# An antibody Fv against the PRC barrel domain of RimM

The target is the PRC barrel domain of ribosome maturation factor RimM from Frankia casuarinae: VEMWWDRDLVGLRAVTTAGMLLGHVTDIIHSPAGDLLAIGGPDGGEHLVPFVRDIVPTVDPPAGRIVVDPPPGL

The starting binder is an antibody Fv: VH: QITLKESGPTLVKPTQTLTLTCTFSGFSLSTDGVAISWIRQPPGKALEWLALIYADDGKSNNPSLKSRLTVTKDTSKNQVVLTMTNMDPVDTATYYCARMNLGSYLDYWGQGTLVTVSS VL: DIQMTQSPSSLSTSVGDRVTITCRASQGIINDLAWYQQKPGKAPKLLIYEASRLQSGVASRFSGSGSGTDFTFTISSLQPEDVATYFCQQYYTNLLTFGQGTKLEIK

Structure prediction before any mutation:
């Protein structure tokens, strides 16, 4: 199943494809240009990642995580 | 079957540098998206996380130990090495290496090796 | 640092009894919590991850619950082989911290 509600995504651990912790999903930002995941980092920083398969190849709420393949500069 | 095993000296003198090797099998850092973590447990006390190393050579150390810790890997040998400088009797503990599942929990542990720091 | 506080520190009970151990985090950790069993002279063994998920190969009498700051570990019917020390561990941040442990004994 590829459809997830906001409540299913908020709180999930976000890790890179290498397994490094980015943070946790804090919000989903919906816009006409597309959806963004807001990921709050352990140091208080925030990552806004496009919610598309190229950037977020894995979404696994039963396992409590998402996997992010960040482009350079994210 | 996944296994990890710690090796290195069991007795170290104060001020010396400890070098421990974690040799693992049944998985690869380069292809499975896992990290290796080092943890210690002083006799009768709680576990303390020391350091980790990811497949992409990303590293993190416990800040309470400052720059005493260095962790490196040799992916071709399925080995991770922990180096800890300036050992003190308070560092006496059983040292474990463990597999960290996607940067999260520690799903497989080595048997541990007791390191005693004494004159 | 996120401090993990377990209660009780030790517990002595009978075979067949229900065992409850609690773990409190000093700040919210959602459900990024694991429970480990450690028998004397042995390495810890993962039992529960994501607060409530049973690791493969772990007996169904073990369970976990909770979220946020308050977590509970339960053994539904204590068996003699469950004598061990049990630890919680948070992985909400990259500075992993463990509870001080709960020593479980058979009286």
């Amino acid at each position: 199943v590829e459809m997830w509600w906001d409540r299913d995504l908020v709180g999930l651990r976000a890790v890179t494809t290498a397994g490094m912790l980015l943070g946790h999903v804090t919000d989903i930002i919906h816009s006409p240009a597309g959806d963004l995941l807001a990921i709050g980092g352990p140091d208080g920083g925030e990552h806004l990642v496009p919610f598309v398969r190229d950037i977020v190849p894995t979404v696994d709420p039963p396992a409590g995580r998402i996997v992010v393949d960040p482009p350079p500069g994210l | 079957q996944i296994t990890l095993k710690e090796s290195g000296p069991t007795l170290v003198k104060p001020t010396q540098t400890l070098t421990l090797t974690c040799t693992f099998s049944g998985f690869s850092l380069s292809t499975d998206g896992v990290a290796i973590s080092w943890i210690r447990q002083p006799p009768g006390k709680a576990l303390e996380w020391l350091a980790l190393i990811y497949a992409d050579d990303g590293k993190s150390n416990n800040p309470s130990l400052k720059s005493r810790l260095t962790v490196t890997k040799d992916t071709s040998k399925n080995q991770v090495v922990l180096t800890m400088t300036n050992m003190d009797p308070v560092d006496t503990a059983t040292y474990y290496c463990a597999r960290m599942n996607l940067g999260s929990y520690l799903d497989y542990w080595g048997q541990g090796t007791l390191v005693t720091v004494s004159s | 640092d996120i401090q993990m506080t377990q209660s009780p520190s030790s517990l002595s009970t009978s075979v067949g009894d229900r065992v409850t151990i609690t773990c409190r985090a000093s700040q919210g950790i959602i459900n990024d919590l694991a429970w480990y069993q450690q028998k004397p002279g042995k390495a810890p063994k993962l039992l529960i991850y994501e607060a409530s998920r049973l690791q493969s190969g772990v007996a169904s009498r073990f369970s976990g619950s909770g979220s946020g700051t308050d977590f509970t570990f339960t053994i539904s019917s204590l068996q003699p082989e469950d004598v061990a020390t049990y630890f919680c561990q948070q992985y909400y941040t990259n500075l992993l911290t463990f509870g001080q442990g709960t020593k479980l004994e058979i009286k």

Binder residues are marked HC (heavy chain) or LC (light chain) and numbered sequentially along each chain, not by an antibody scheme. All structures here are computed, and every binding outcome is inferred from them rather than measured.

The site centers on target R13, a strand residue that meets both antibody chains. Initially, the HC lies against target loop residues A18, G19 and M20 and reaches target R65. The LC covers target G11 and H24 and the stretch from target P62 to G64. Each step mutates the baseline, the best design so far, and is compared with it.

## Target R13 and its flanks

Step 1 is HC Y54S + LC E50Q + LC Y91W. HC Y54 rests on target G19 and M20, LC E50 lies against target A63 and G64, and LC Y91 packs against target R13 while hydrogen bonding to it through the backbone. Predicted binding under these mutations is impaired, and the baseline stays. The complex cannot be modelled reliably. Removing one contacting ring and enlarging another may spoil the fit, but their effects cannot be separated.

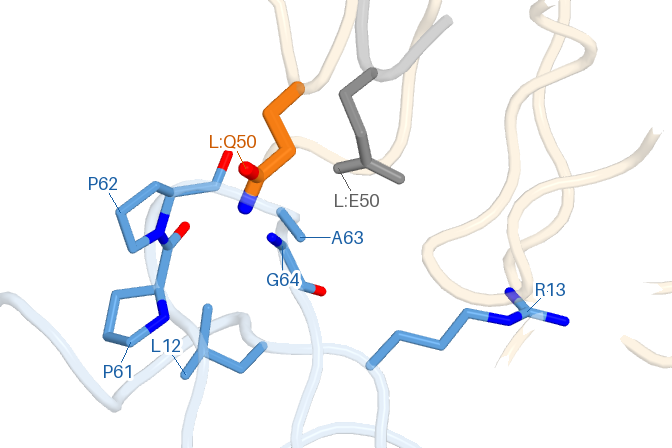
LC E50Q is shown near target R13 and P61 to G64, with the old side chain gray, the new one orange and target residues blue. Here and below, any dashes link polar atoms that lie close in one sampled model; the text counts only contacts that most of the models share.

Step 2 is HC A55Q, at an alanine that only grazes target A18. Applied to this binder, it yields predicted binding equivalent to the baseline and is not kept. The glutamine brushes target T17 and A18. Elsewhere, HC G103 loses its backbone hydrogen bond with target G19, and LC D32 its packing against target R13. This peripheral position apparently has room for a longer polar side chain.

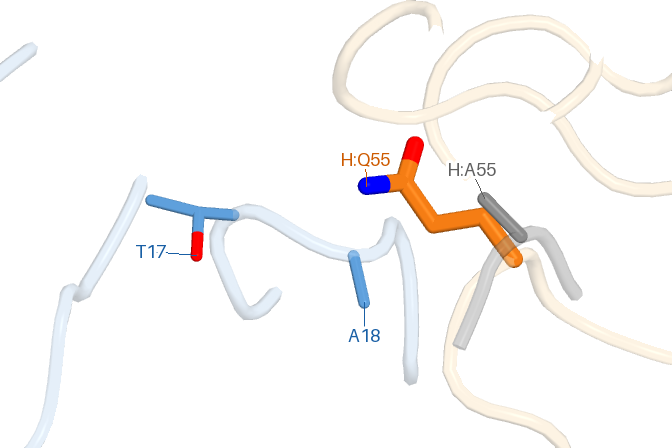
HC A55Q is shown beside target T17 and A18.

Step 3, HC S104W, replaces a serine that hydrogen bonds to target R13. With tryptophan in place, the target is predicted to be engaged worse than by the baseline, so serine stays. No dependable binding geometry emerges. The bulky indole probably crowds a space suited to a small hydroxyl group.

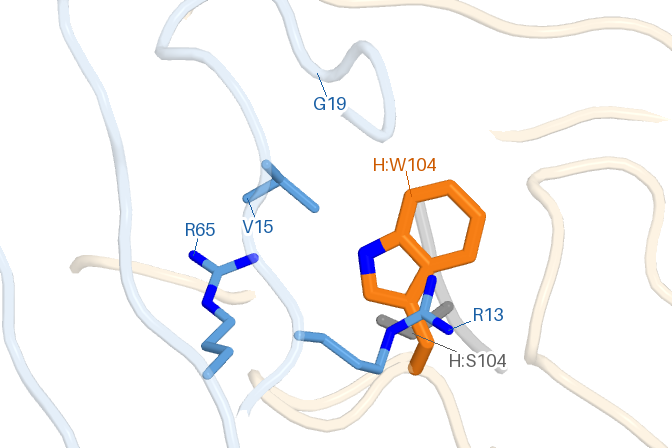
HC S104W is shown with target R13, V15, G19 and R65.

Step 4, LC E50L, changes the glutamate lying against target A63 and G64. With leucine, the binder is expected to bind more tightly, and it becomes the baseline. The contact partners are unchanged. Neither alanine nor glycine offers a charge to complement a carboxylate, so leucine probably covers this patch at a lower cost in shedding water.

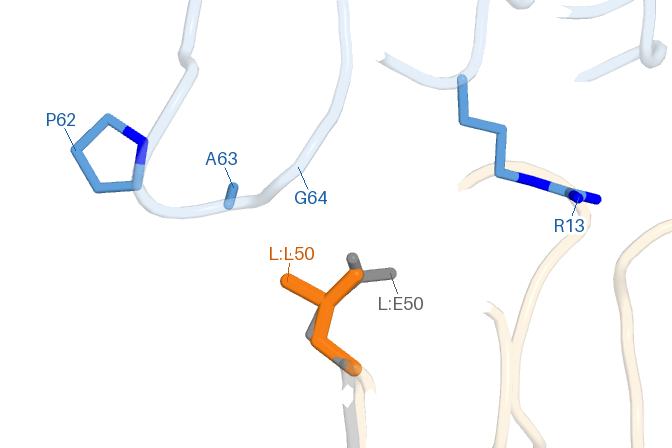
LC E50L is shown with target R13, P62, A63 and G64.

## Target H24 and the loop around target G19

Step 5 is HC G58K + LC D32E. HC G58 scarcely reaches target M20, while LC D32 packs against target R13, forms a salt bridge with it and hydrogen bonds to target H24. Where these mutations are made, predicted affinity climbs, and both are carried forward. HC K58 now rests on target M20, and LC E32 keeps the aspartate's interactions while also packing against target H24. The added methylene groups may improve the fit at either position, though neither mutation is tested alone.

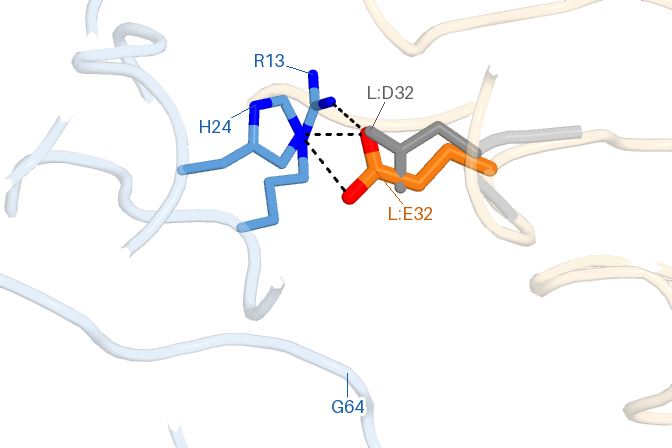
LC D32E is shown with target R13, H24 and G64.

Step 6 is HC D32N + HC G33Y + LC Y92W. HC D32 has no lasting target contact, HC G33 skims target T17 to G19, and LC Y92 lies against target H24. Predicted binding under this combination is severely impaired, and it is discarded. The binder cannot be placed with confidence. A tyrosine may not fit where glycine approaches the target loop, although the other mutations could also be responsible.

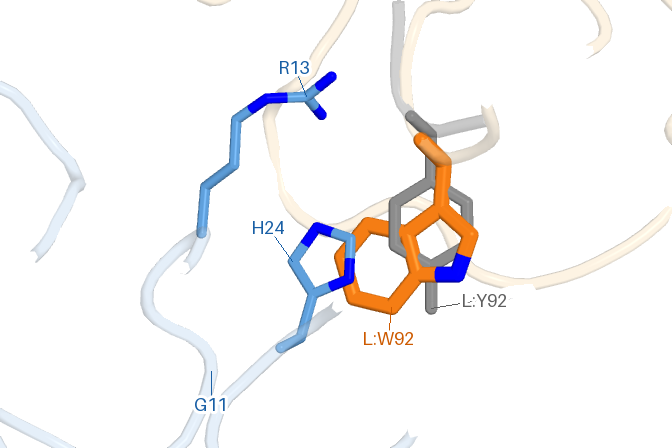
LC Y92W is shown with target G11, R13 and H24.

Step 7 is HC A55S + HC N101Y + HC L106F. HC A55 grazes target A18, and the other two residues make no persistent target contact. Together, the mutations yield a binder predicted to be tighter, which becomes the baseline. The new residues touch the target no more than the old ones. However, HC G33 gains a backbone-to-backbone hydrogen bond with target T17, and HC Y54 extends its packing to target A18. This suggests an indirect adjustment of the HC loops, attributable only to the group.

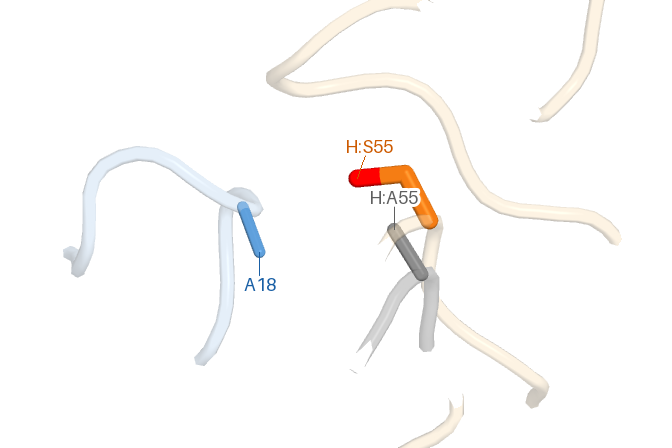
HC A55S is shown beside target A18.

## The LC contact face and the HC periphery

Step 8 is LC L50F + LC Y91R. LC L50 covers target A63 and G64, and LC Y91 holds target R13 through packing and a backbone hydrogen bond. With this pair in place, modelled engagement is far worse than for the baseline, which is retained. There is no trustworthy structure to inspect. The new arginine may repel target R13, the phenylalanine may be too bulky for its patch, or both.

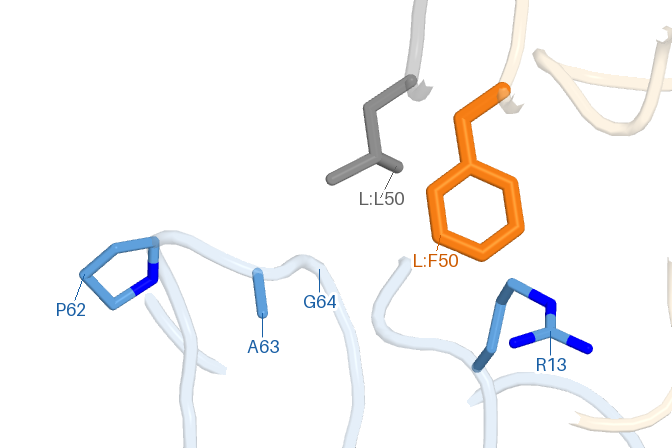
LC L50F is shown with target R13, P62, A63 and G64.

Step 9, HC A35G + HC K59V, alters two residues without stable target contacts. With both mutations, the binder is expected to bind more tightly, and they join the baseline. Neither new residue settles against the target, but HC M100 now packs against target G19. A small rearrangement within the Fv may be responsible, though the contacts do not reveal which mutation matters.

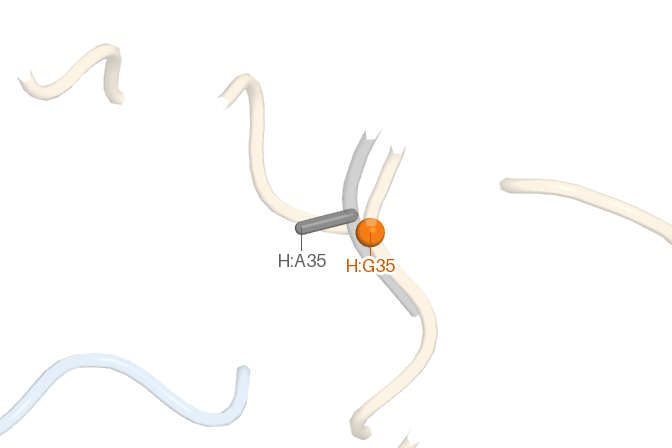
HC A35G is shown, with no target residue near enough to draw.

Step 10, HC Y101F, removes the hydroxyl from a tyrosine that now lightly touches target R65. Where this mutation is made, computed affinity is preserved, and the baseline keeps tyrosine. Phenylalanine makes the same glancing contact, suggesting that the hydroxyl contributes little.

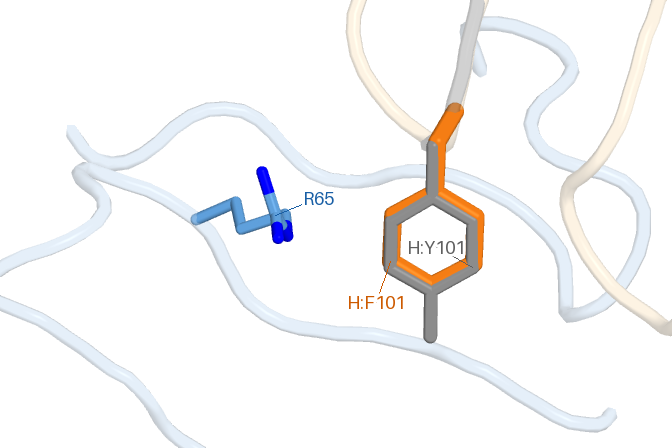
HC Y101F is shown beside target R65.

Step 11, HC V34T, changes a valine in marginal contact with target A18. Predicted binding is essentially preserved, and valine stays. Threonine is similar in shape and just as marginally involved, so the added polarity seems unimportant here.

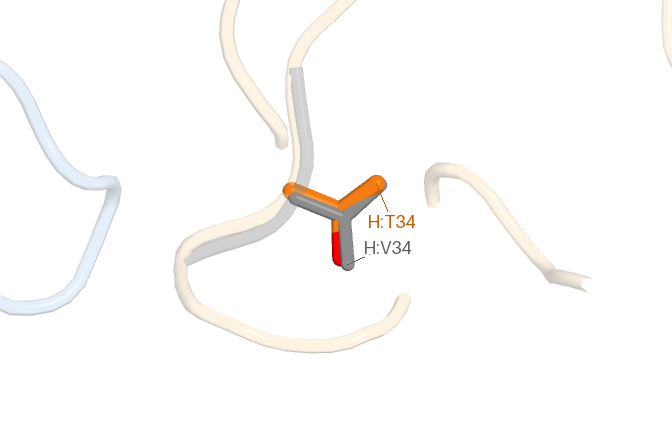
HC V34T is shown, with no target residue within drawing range.

## The edge at target A18 and the LC contacts

Step 12 is HC S55G + LC L50Q + LC T93I. HC S55 and LC T93 just reach target A18 and L21, respectively, while LC L50 covers target A63 and G64. These mutations yield a binder predicted to be much looser, and none is kept. HC G55 has no consistent target contact, and LC I93 still only brushes target L21. LC Q50 hydrogen bonds to the backbone of target P62 and packs against target A63, but no longer against target G64. The new bond may not repay the lost nonpolar coverage, and the glycine may also loosen its loop.

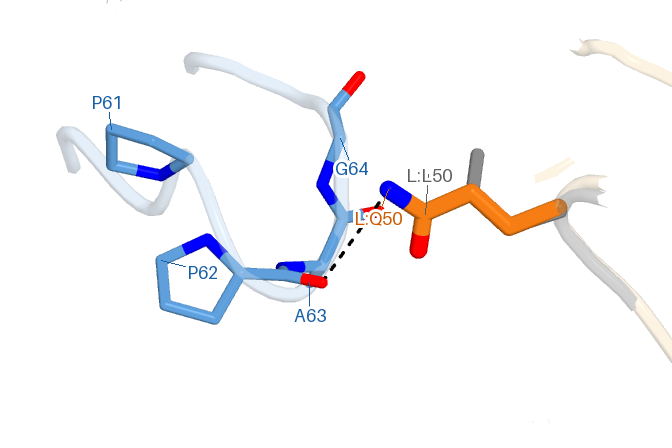
LC L50Q is shown with target P61, P62, A63 and G64.

Step 13, HC S55L, changes only the serine that skirts target A18. With leucine in place, the target is predicted to be engaged far worse than by the baseline, so serine remains. Leucine itself hardly meets target A18, but contacts shift elsewhere. Packing is lost between HC M100 and target G19, HC L102 and target V67, and LC I30 and target H24. Meanwhile, HC L102 gains packing against target V15, and HC G103 gains backbone hydrogen bonds to target R13 and G19.

These mixed changes do not clearly explain so large an effect. Nor does size alone, since glutamine is tolerated in the earlier background of step 2. A branched, nonpolar side chain may seat the loop differently.

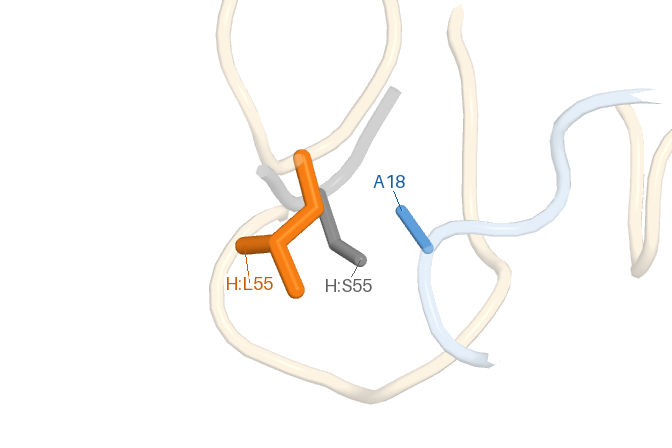
HC S55L is shown beside target A18.

Step 14, HC S55A + LC E32D + LC L50E, restores three starting residues. In the baseline, HC S55 grazes target A18, LC E32 bonds to and packs against target R13 and H24, and LC L50 covers target A63 and G64. With these reversions, the binder is expected to bind less tightly, and the baseline stands.

HC A55 has no regular target contact, LC D32 keeps its polar bonds but stops packing against target H24, and LC E50 only skims target R13, A63 and G64. LC I30 also loses its packing against target G11. Hydrogen bonds appear from HC Y105 to target R65 and from LC R53 to the backbone of target P61, but they apparently do not make up for the poorer packing.

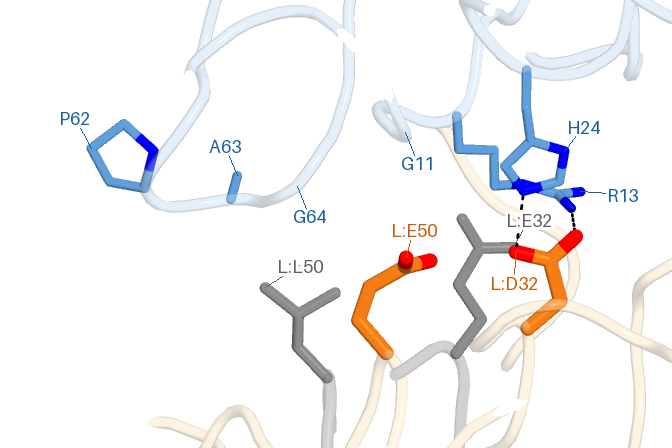
LC E32D + LC L50E are shown with target G11, R13, H24 and P62 to G64.

Step 15, LC E32H, replaces the glutamate that forms a salt bridge with target R13 and a hydrogen bond with target H24. Where histidine is introduced, predicted affinity falls, and glutamate is retained. LC H32 packs against target R13 and hydrogen bonds to the backbone of target G11, but both former polar bonds are gone. LC N94 gains packing against target L21, while LC I30 loses it against target H24. The likely cost is the missing negative charge, which both aspartate and glutamate supply.

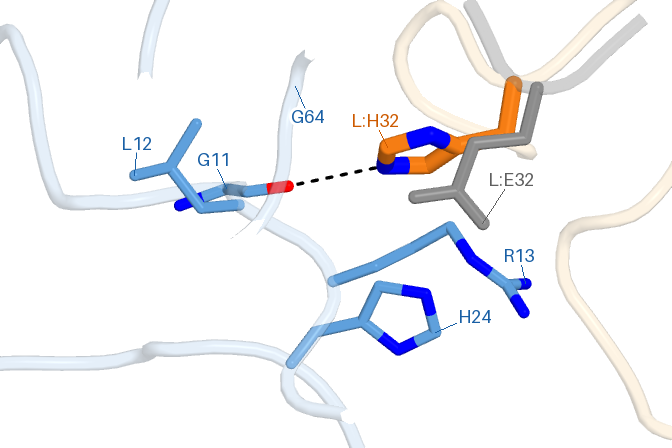
LC E32H is shown with target G11, L12, R13, H24 and G64.

## The whole interface

The best design is the baseline from step 9, which is predicted to bind far better than the start and has a confidently modelled interface. It carries HC A35G + HC A55S + HC G58K + HC K59V + HC N101Y + HC L106F + LC D32E + LC E50L.

Its sequence is: VH: QITLKESGPTLVKPTQTLTLTCTFSGFSLSTDGVGISWIRQPPGKALEWLALIYSDDKVSNNPSLKSRLTVTKDTSKNQVVLTMTNMDPVDTATYYCARMYLGSYFDYWGQGTLVTVSS VL: DIQMTQSPSSLSTSVGDRVTITCRASQGIINELAWYQQKPGKAPKLLIYLASRLQSGVASRFSGSGSGTDFTFTISSLQPEDVATYFCQQYYTNLLTFGQGTKLEIK

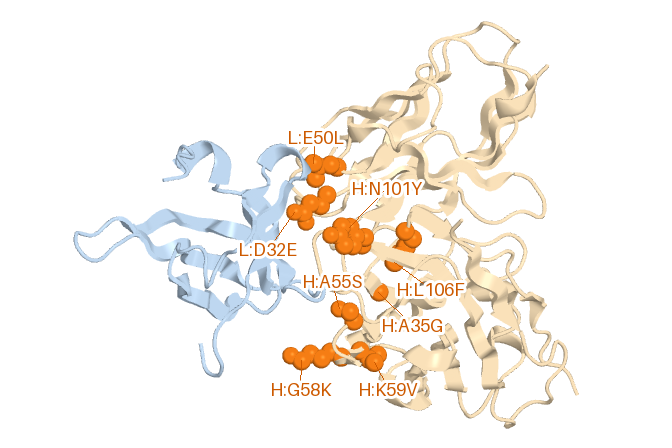
The final complex is shown with the target pale blue, the binder pale orange and side chains that differ from the start as orange spheres.

The predictions favor a binder that surrounds target R13 with an acid at LC 32, a small hydrogen-bonding serine at HC 104 and a tyrosine at LC 91. Glutamate appears to suit LC 32 because it also packs against target H24, alongside LC I30 and LC Y92. Over target A63 and G64, they favor a medium-sized aliphatic residue, leucine, at LC 50.

Along the target loop from T17 to M20, the favored design uses the backbone of HC G33 and packing from HC Y54, HC D56, HC K58 and HC M100. HC L102 covers target R65 and V67, LC R53 bonds to the backbone of target P62, and LC N94 rests on target P42. Residues away from the contact surface also merit attention, since they may position these loops.

The predictions disfavor tryptophan at HC 104, leucine at HC 55, histidine at LC 32 and glutamate at LC 50. Less certainly, because these changes appear only in combinations, they argue against glutamine or phenylalanine at LC 50, bulk at HC 33, and replacing the tyrosines at HC 54, LC 91 and LC 92.